# Shaping a nanobody against DsrE

The target is DsrE, a bacterial sulfur reduction protein. The site considered here spans a helix running through its Asn76 and Asp80, a strand carrying Glu84, and a loop around Thr104.

Target sequence: MNTDGKEKLFVVVNASGFNNMGRVKTALMFATVAAGADYRSVLYTVQDGVDIMIKGEIGKHEKCVPGSPSLSRRLNEALDAGVEILCCSQAVKNKGVEKKDLITGVGIAGAMTLIQLTAQARGILTF

Starting nanobody: QVQLVESGGGLVQPGGSLRLSCAASGFIRRIFLIGWYRQAPGKQRELVARFFWWWDIEYADSVKGRFTISGDNAKNTVYLQMNSLKPEDTAVYYCNAERHKPGNYGEIEEYWGQGTQVTVSS

Computed backbone of the complex, before any changes:
Amino acid sequence: MNTDGKEKLFVVVNASGFNNMGRVKTALMFATVAAGADYRSVLYTVQDGVDIMIKGEIGKHEKCVPGSPSLSRRLNEALDAGVEILCCSQAVKNKGVEKKDLITGVGIAGAMTLIQLTAQARGILTF
Amino acid sequence: QVQLVESGGGLVQPGGSLRLSCAASGFIRRIFLIGWYRQAPGKQRELVARFFWWWDIEYADSVKGRFTISGDNAKNTVYLQMNSLKPEDTAVYYCNAERHKPGNYGEIEEYWGQGTQVTVSS
């Protein structure tokens, strides 16, 4: 077997925000599944997806729905699985957000980073 | 639990070079930051260089152009190449790593090595 396993890259791009929390949860879930399958899993957020990553914002919007995992739970599962989370630098700038305002461990990266990641990825999903 | 082991410190003359290594072991899957801090006697521990997710690099202004952080993700090891060393670089150099606390994205777990002494003197 001639695999460099740890460099099996999977990229999930999420543009969805709090007005479509179902899509956000799905993006997080697939990023988590990819990490569980031993991919390097990257969730790259653009547009409204950046709002998810601002400190305290999930708590303001999520609801307790019996039998449905919360947005907080989906995010914790993704991070526990080792999903790397990046926010688009232009979207962060446009929203007036600074790195200190983002959930600790969430990075900021430019468009070229996304292009390089997706060019190397073995799989890409968008939400 | 993560264990960090530093090596490569020593005594060097001004203008010299040293290369530090930090090997990470244990439950390393969730590390999102790894790098180097230093602490001189009587001073606060300060950032030297860090990787974010093994690709984004931050350097302290005092070391830019002289120090280079690099890594081998396959070996879970980071290196600090220190060139043009000055007496003010004398310090204990610590490897540091951070990961998200399992089950709580708002909190982190932080790990430190035991440190390796770097002394720059004539």
């Amino acid at each position: 077997m001639n695999t460099d396993g740890k460099e099996k890259l999977f990229v999930v791009v999420n543009a969805s925000g709090f007005n479509n929390m179902g899509r956000v949860k799905t993006a997080l879930m697939f990023a988590t599944v990819a990490a569980g399958a031993d991919y390097r899993s990257v969730l790259y957020t653009v547009q409204d997806g950046v709002d998810i990553m601002i400190k305290g914002e999930i708590g303001k919007h999520e609801k307790c729905v019996p039998g449905s995992p919360s947005l907080s739970r989906r995010l914790n599962e993704a991070l526990d699985a080792g999903v790397e989370i990046l926010c688009c630098s232009q979207a962060v700038k446009n929203k007036g957000v600074e790195k200190k305002d983002l959930i600790t461990g969430v990075g900021i990266a430019g468009a070229m980073t996304l292009i390089q990641l997706t060019a190397q990825a073995r799989g890409i999903l968008t939400f | 639990q993560v264990q960090l082991v530093e090596s490569g410190g020593g005594l060097v003359q001004p203008g010299g070079s040293l290369r530090l290594s930090c090997a990470a072991s244990g439950f390393i899957r969730r590390i999102f930051l790894i790098g180097w801090y230093r602490q001189a006697p009587g001073k606060q521990r300060e950032l030297v260089a860090r990787f974010f997710w093994w690709w984004d690099i931050e350097y302290a202004d005092s070391v830019k152009g002289r120090f280079t952080i690099s890594g081998d993700n396959a070996k879970n090891t980071v290196y600090l190449q220190m060139n043009s060393l000055k007496p003010e670089d004398t310090a204990v150099y610590y490897c540091n790593a951070e990961r998200h606390k399992p089950g709580n994205y708002g909190e982190i777990e932080e790990y430190w090595g035991q440190g390796t002494q770097v002394t720059v003197s004539s």

Numbering is sequential along each chain, not by an antibody scheme. All structures and binding effects are computed rather than measured, and may be mistaken. Each step modifies the incumbent, the best design so far, beginning with a nanobody that has no reliable modelled placement on DsrE.

## Asn104Pro and Ile108Leu

What do Asn104Pro and Ile108Leu in CDR3 do to engagement? They probably weaken it. Neither version docks convincingly, so contacts cannot say why. The starting design stays.

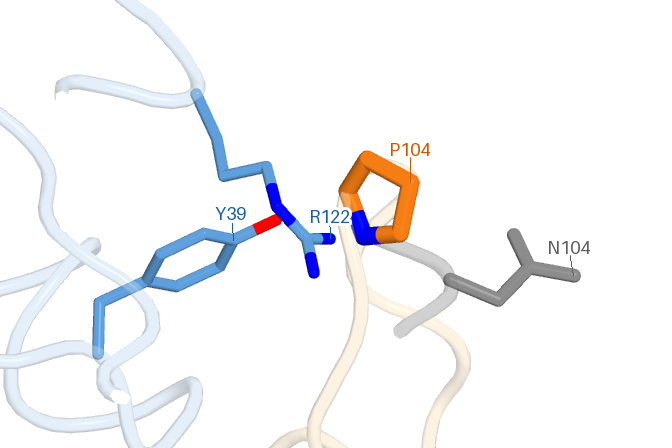
Asn104Pro near target Tyr39 and Arg122, with the old binder laid onto the new pose, the old side chain gray, the new one orange and target residues blue. In every panel, a dashed line is a polar contact in that particular model; the text follows the consensus of the predictions, so the two can differ.

## Trp54Arg

Would Trp54Arg in CDR2 give a firmer hold? Yes, in the prediction. A defined pose appears, with arginine forming salt bridges to target Glu7 and Glu84. It also lies against target Arg40, but the acids plausibly offset that like charge. This becomes the incumbent.

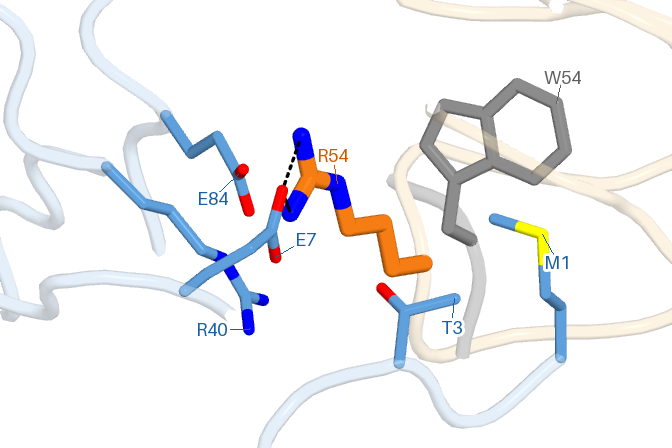
Trp54Arg with target Glu7, Arg40 and Glu84.

## His100Leu and Tyr105Ile

Is binding lost with His100Leu and Tyr105Ile in CDR3? Yes, predicted binding declines steeply, and the pose becomes uncertain. In the incumbent, His100 hydrogen-bonds to the backbone of target Thr104, which leucine's side chain cannot do, while Tyr105 spreads across the target helix from Ser72 to Leu79. Either loss could matter, and both replacements are dropped.

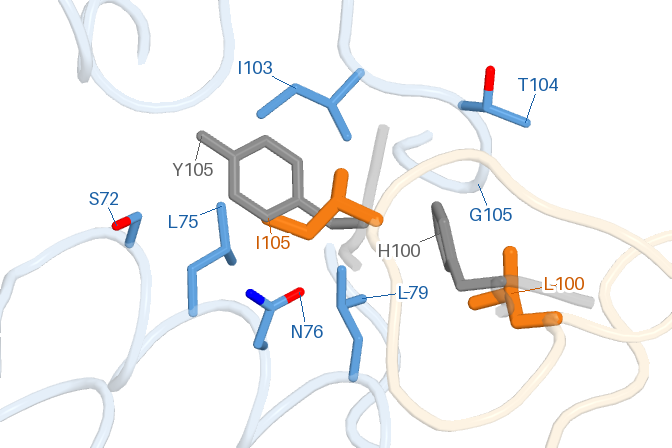
His100Leu and Tyr105Ile with target Leu75, Leu79 and Thr104.

## Arg30Asn and Pro102Lys

After Arg30Asn in CDR1 and Pro102Lys in CDR3, is binding more or less avid? Far more avid, the model suggests, and both carry forward. Asparagine keeps arginine's hydrogen bond to the backbone of target Asp80, while lysine, like proline, only grazes that residue. These contacts do not explain the gain.

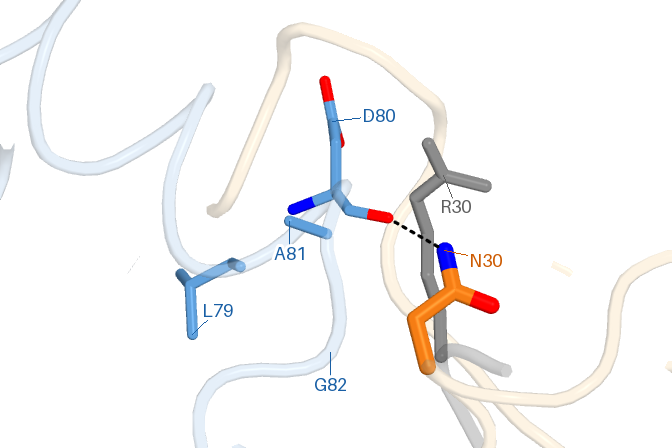
Arg30Asn with target Leu79, Asp80 and Ala81.

## Phe32Leu and Lys102His

How does engagement respond to Phe32Leu in CDR1 and Lys102His in CDR3? It probably becomes much weaker. Histidine gains a hydrogen bond to target Asp80, but the smaller leucine keeps only Gly105 of the target's Thr104–Gly105 pair. Binder Phe52 and Trp55 also lose contacts, suggesting a wider disturbance. The incumbent stands.

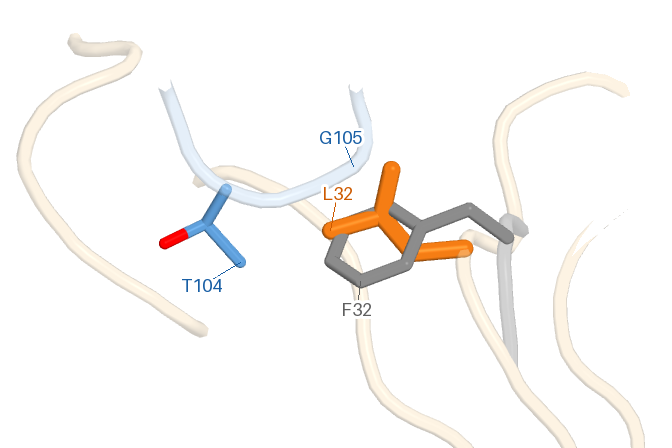
Phe32Leu with target Thr104 and Gly105.

## Arg54Tyr

Would the binder grip more firmly with Arg54Tyr? No, it is modelled to grip less firmly. Neutral tyrosine gives up the salt bridge to target Glu7 and merely brushes the target's N-terminus, while binder Trp55 loses its hydrogen bond to target Glu84. Arginine stays.

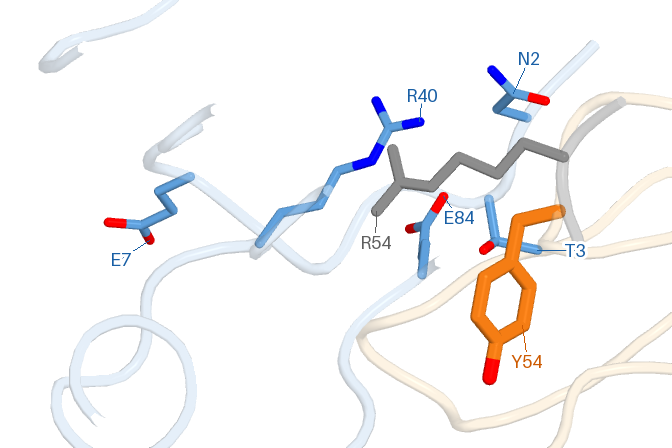
Arg54Tyr with target Asn2, Glu7 and Glu84.

## Arg54Trp and Tyr105Val

Do Arg54Trp and Tyr105Val cost binding? Yes, heavily by prediction, and no dependable pose remains. Tryptophan removes the charge facing target Glu7, and valine offers the target helix much less surface than tyrosine. Their shares cannot be separated, and neither is kept.

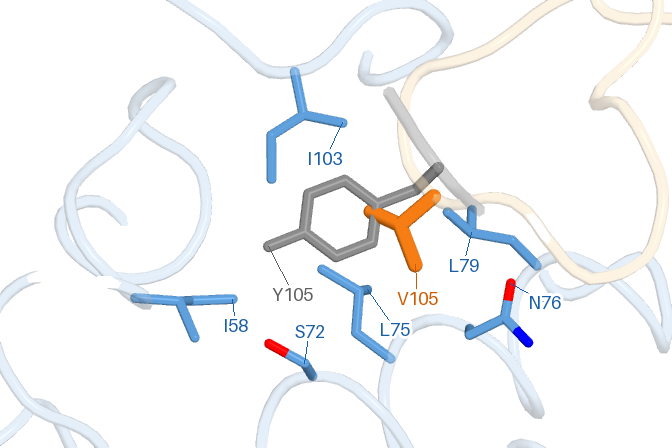
Tyr105Val with target Ser72, Leu75 and Leu79.

## Asp56Glu, Gly106Glu and Glu107Ala

With Asp56Glu in CDR2 and Gly106Glu and Glu107Ala in CDR3, is binding more or less avid? It is predicted to be more avid, making this the incumbent. Aspartate hardly reaches target Lys99, whereas the longer glutamate forms a salt bridge. Binder positions 106 and 107 make no lasting contact before or after, and Trp55 and Tyr105 shed some packing. The bridge is a plausible cause, though it is not tested alone.

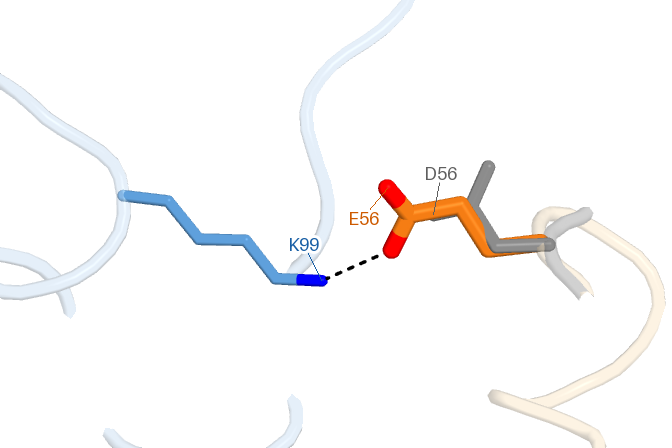
Asp56Glu with target Lys99.

## Gly103Ala and Tyr105Asp

What follows for engagement from Gly103Ala and Tyr105Asp in CDR3? Probably a severe weakening, with no trustworthy pose. The backbone of binder Gly103 hydrogen-bonds to target Asn76 and Asp80, an arrangement a methyl group might disturb. Aspartate, meanwhile, would bring charge to the target's greasy Leu75, Leu79 and Ile103. Both are discarded.

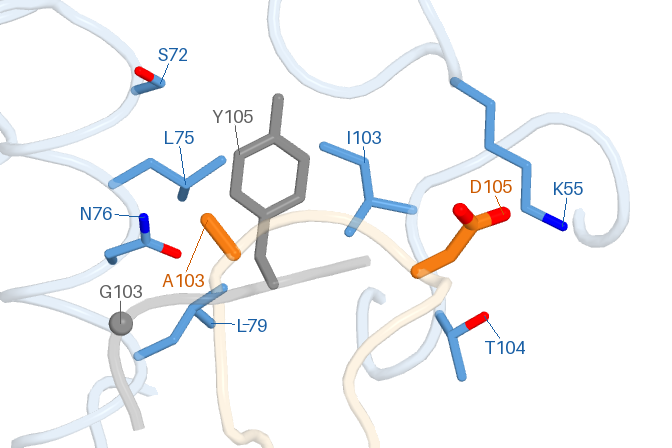
Gly103Ala and Tyr105Asp near target Leu75, Asn76 and Leu79, with the variant laid onto the earlier design's pose.

## Asn30Thr and Asn104Ser

Would Asn30Thr and Asn104Ser tighten the hold? No, the computed hold is far looser. Threonine loses the hydrogen bond to the backbone of target Asp80, and serine no longer makes the backbone bond to target Asn76. Binder Tyr105 also trades target Leu79 for Ile58. The incumbent remains.

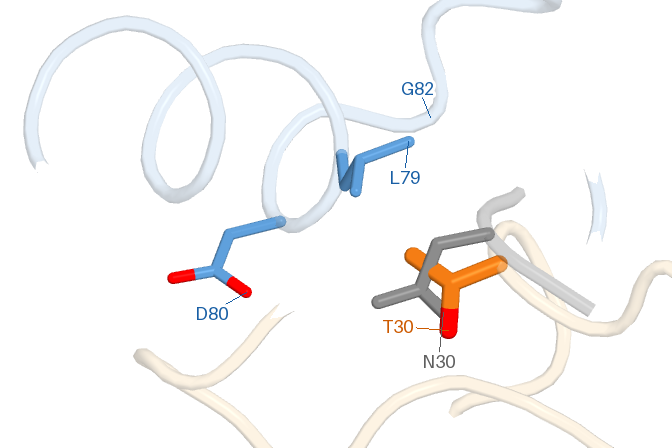
Asn30Thr with target Leu79, Asp80 and Gly82.

## Arg54Ile

Is binding lost with Arg54Ile? Yes, it is expected to decline, so arginine is retained. Isoleucine rests against target Asn2 and Arg40 but cannot pair with Glu7. With tryptophan and tyrosine also trailing arginine, charge appears more useful here than hydrophobic bulk.

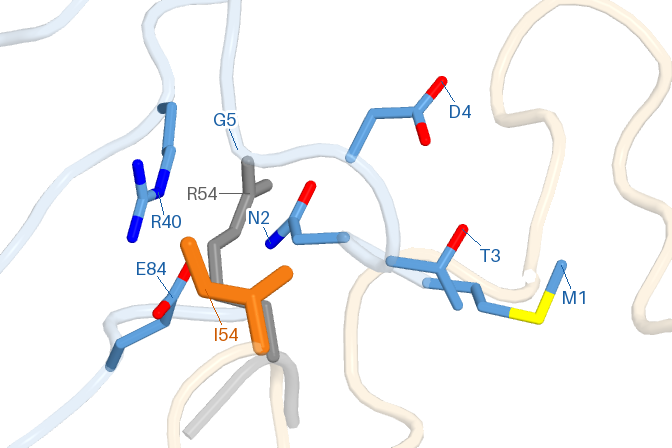
Arg54Ile with target Asn2, Arg40 and Glu84.

## Asn104Ser and Tyr105Asn

After Asn104Ser and Tyr105Asn, is binding more or less avid? Apparently neither: the prediction is about unchanged, and the incumbent stays. Serine again loses the backbone bond to target Asn76. Asparagine at binder position 105 covers less of the helix than tyrosine, but still meets target Leu75 and Ile103 and adds a hydrogen bond to Asn76, perhaps compensating. An aromatic ring is therefore not indispensable here.

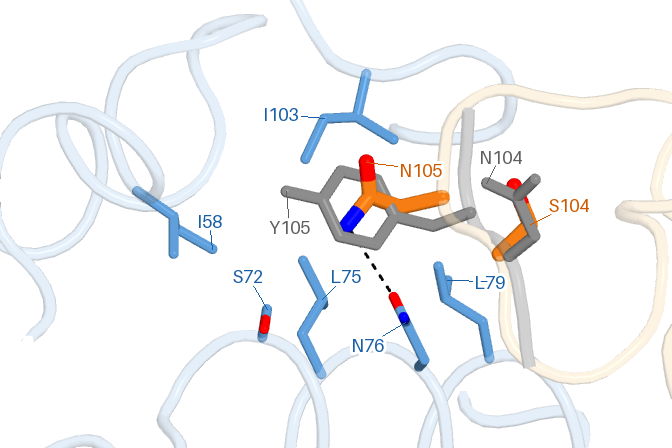
Asn104Ser and Tyr105Asn with target Leu75, Asn76 and Ile103.

## Phe51Leu, Phe52Leu and His100Trp

How do Phe51Leu and Phe52Leu in CDR2, with His100Trp, affect engagement? They probably weaken it, and are dropped. Binder position 51 makes no stable contact either way. Phe52 covers target Lys99 and Gly105 through Gly107, whereas leucine reaches only Gly105. Tryptophan keeps histidine's bond to target Thr104 and adds packing, but binder Asn30 loses its hydrogen bond. The losses may outweigh the added surface.

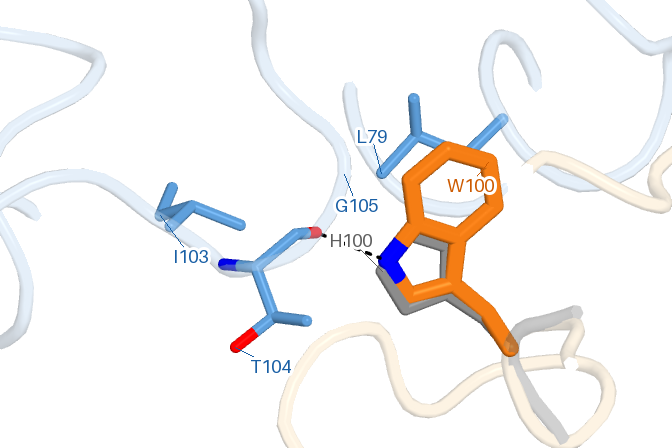
His100Trp with target Leu79, Thr104 and Gly105.

## Asn30Leu

Would Asn30Leu make the binder hold more firmly? No, much less firmly, according to the model. Leucine still lies against target Asp80 but has no polar group to bond with its backbone. Binder Trp55 and Asn104 lose hydrogen bonds too, so the damage seems to spread. Asparagine stays.

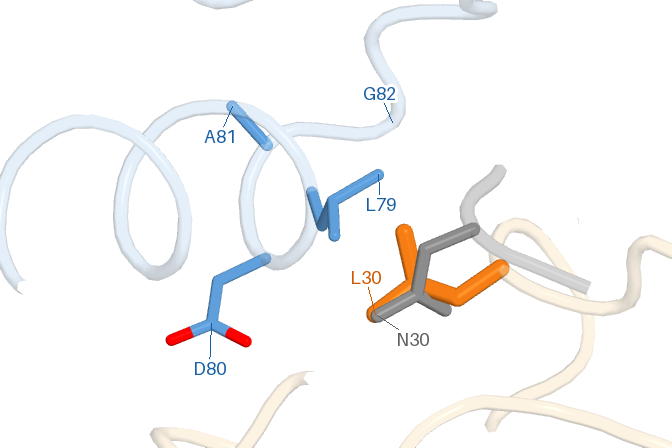
Asn30Leu with target Asp80, Ala81 and Gly82.

## Asn30Ala

Does Asn30Ala cost binding? Yes, predicted binding falls, though less than with leucine. Alanine also touches target Asp80 without the hydrogen bond. Binder Arg29 gains a bond to the backbone of target Ala81, which may soften the loss. The incumbent is kept.

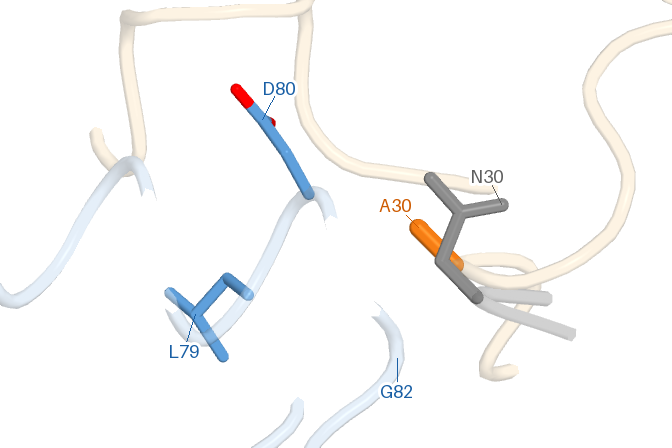
Asn30Ala with target Leu79, Asp80 and Gly82.

## Phe51Lys and Phe52Arg

After Phe51Lys and Phe52Arg, is binding more or less avid? Less avid, the model suggests, so neither carries forward. Binder position 51 still has no steady partner. Arginine retains only the packing on target Gly105 and brings positive charge near target Lys99, a likely poor exchange for the phenyl ring.

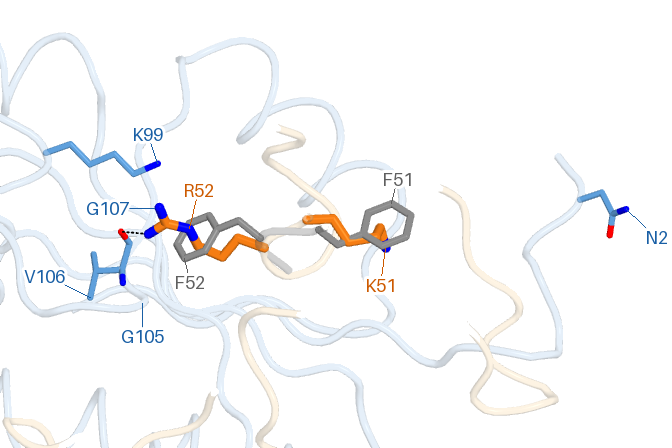
Phe51Lys and Phe52Arg with target Lys99, Gly105 and Val106.

## Arg29Lys

What does Arg29Lys in CDR1 do to engagement? Probably very little. Arginine's salt bridge to target Asp38 gives way to lysine's hydrogen bonds with the backbone of target Ala35 and Tyr39, apparently an even trade. The incumbent stays.

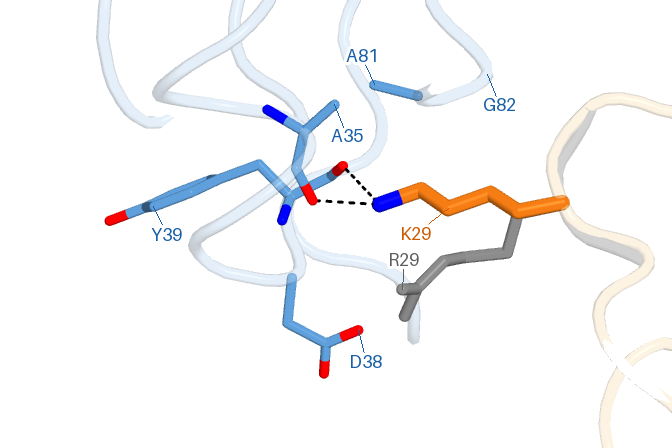
Arg29Lys with target Ala35, Asp38 and Tyr39.

## The resulting nanobody

The best design carries Arg30Asn, Trp54Arg, Asp56Glu, Pro102Lys, Gly106Glu and Glu107Ala. Its interface is confidently modelled, and it is predicted to bind far better than the start.

Final sequence: QVQLVESGGGLVQPGGSLRLSCAASGFIRNIFLIGWYRQAPGKQRELVARFFWRWEIEYADSVKGRFTISGDNAKNTVYLQMNSLKPEDTAVYYCNAERHKKGNYEAIEEYWGQGTQVTVSS

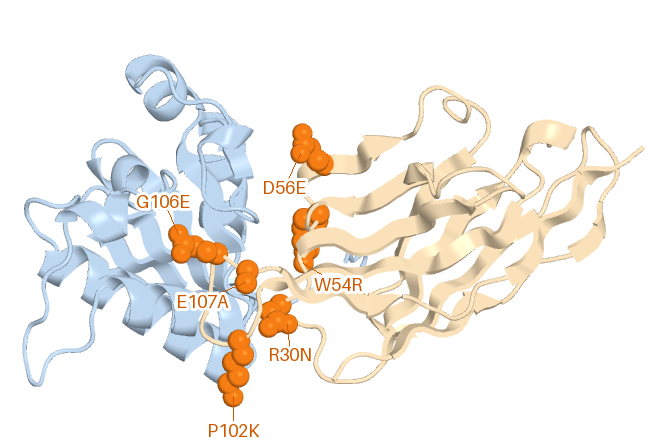
The whole final complex, with the target pale blue, the binder pale orange and side chains that differ from the start as orange spheres.

## What DsrE wants from a binder

The clearest predicted preferences, backed by single replacements, are for arginine at binder position 54, facing target Glu7, and asparagine at 30, bonding to the backbone of target Asp80. Hydrophobic substitutes are disfavored at both. Binder position 29 accepts arginine or lysine.

More tentatively, the predictions favor glutamate at binder position 56 to reach target Lys99, and phenylalanines at 32 and 52 against the target's Thr104–Gly107 stretch. Binder Trp53 and Trp55, never replaced, cover target Glu84. In the binder's CDR3, the favored arrangement has His100 bonding to target Thr104, Gly103 lying against the helix, and tyrosine, or possibly asparagine, at 105.

The predictions argue against shrinking those phenylalanines, placing positive charge beside target Lys99, or putting branched aliphatic or acidic residues at binder position 105, although each warning comes from combined replacements.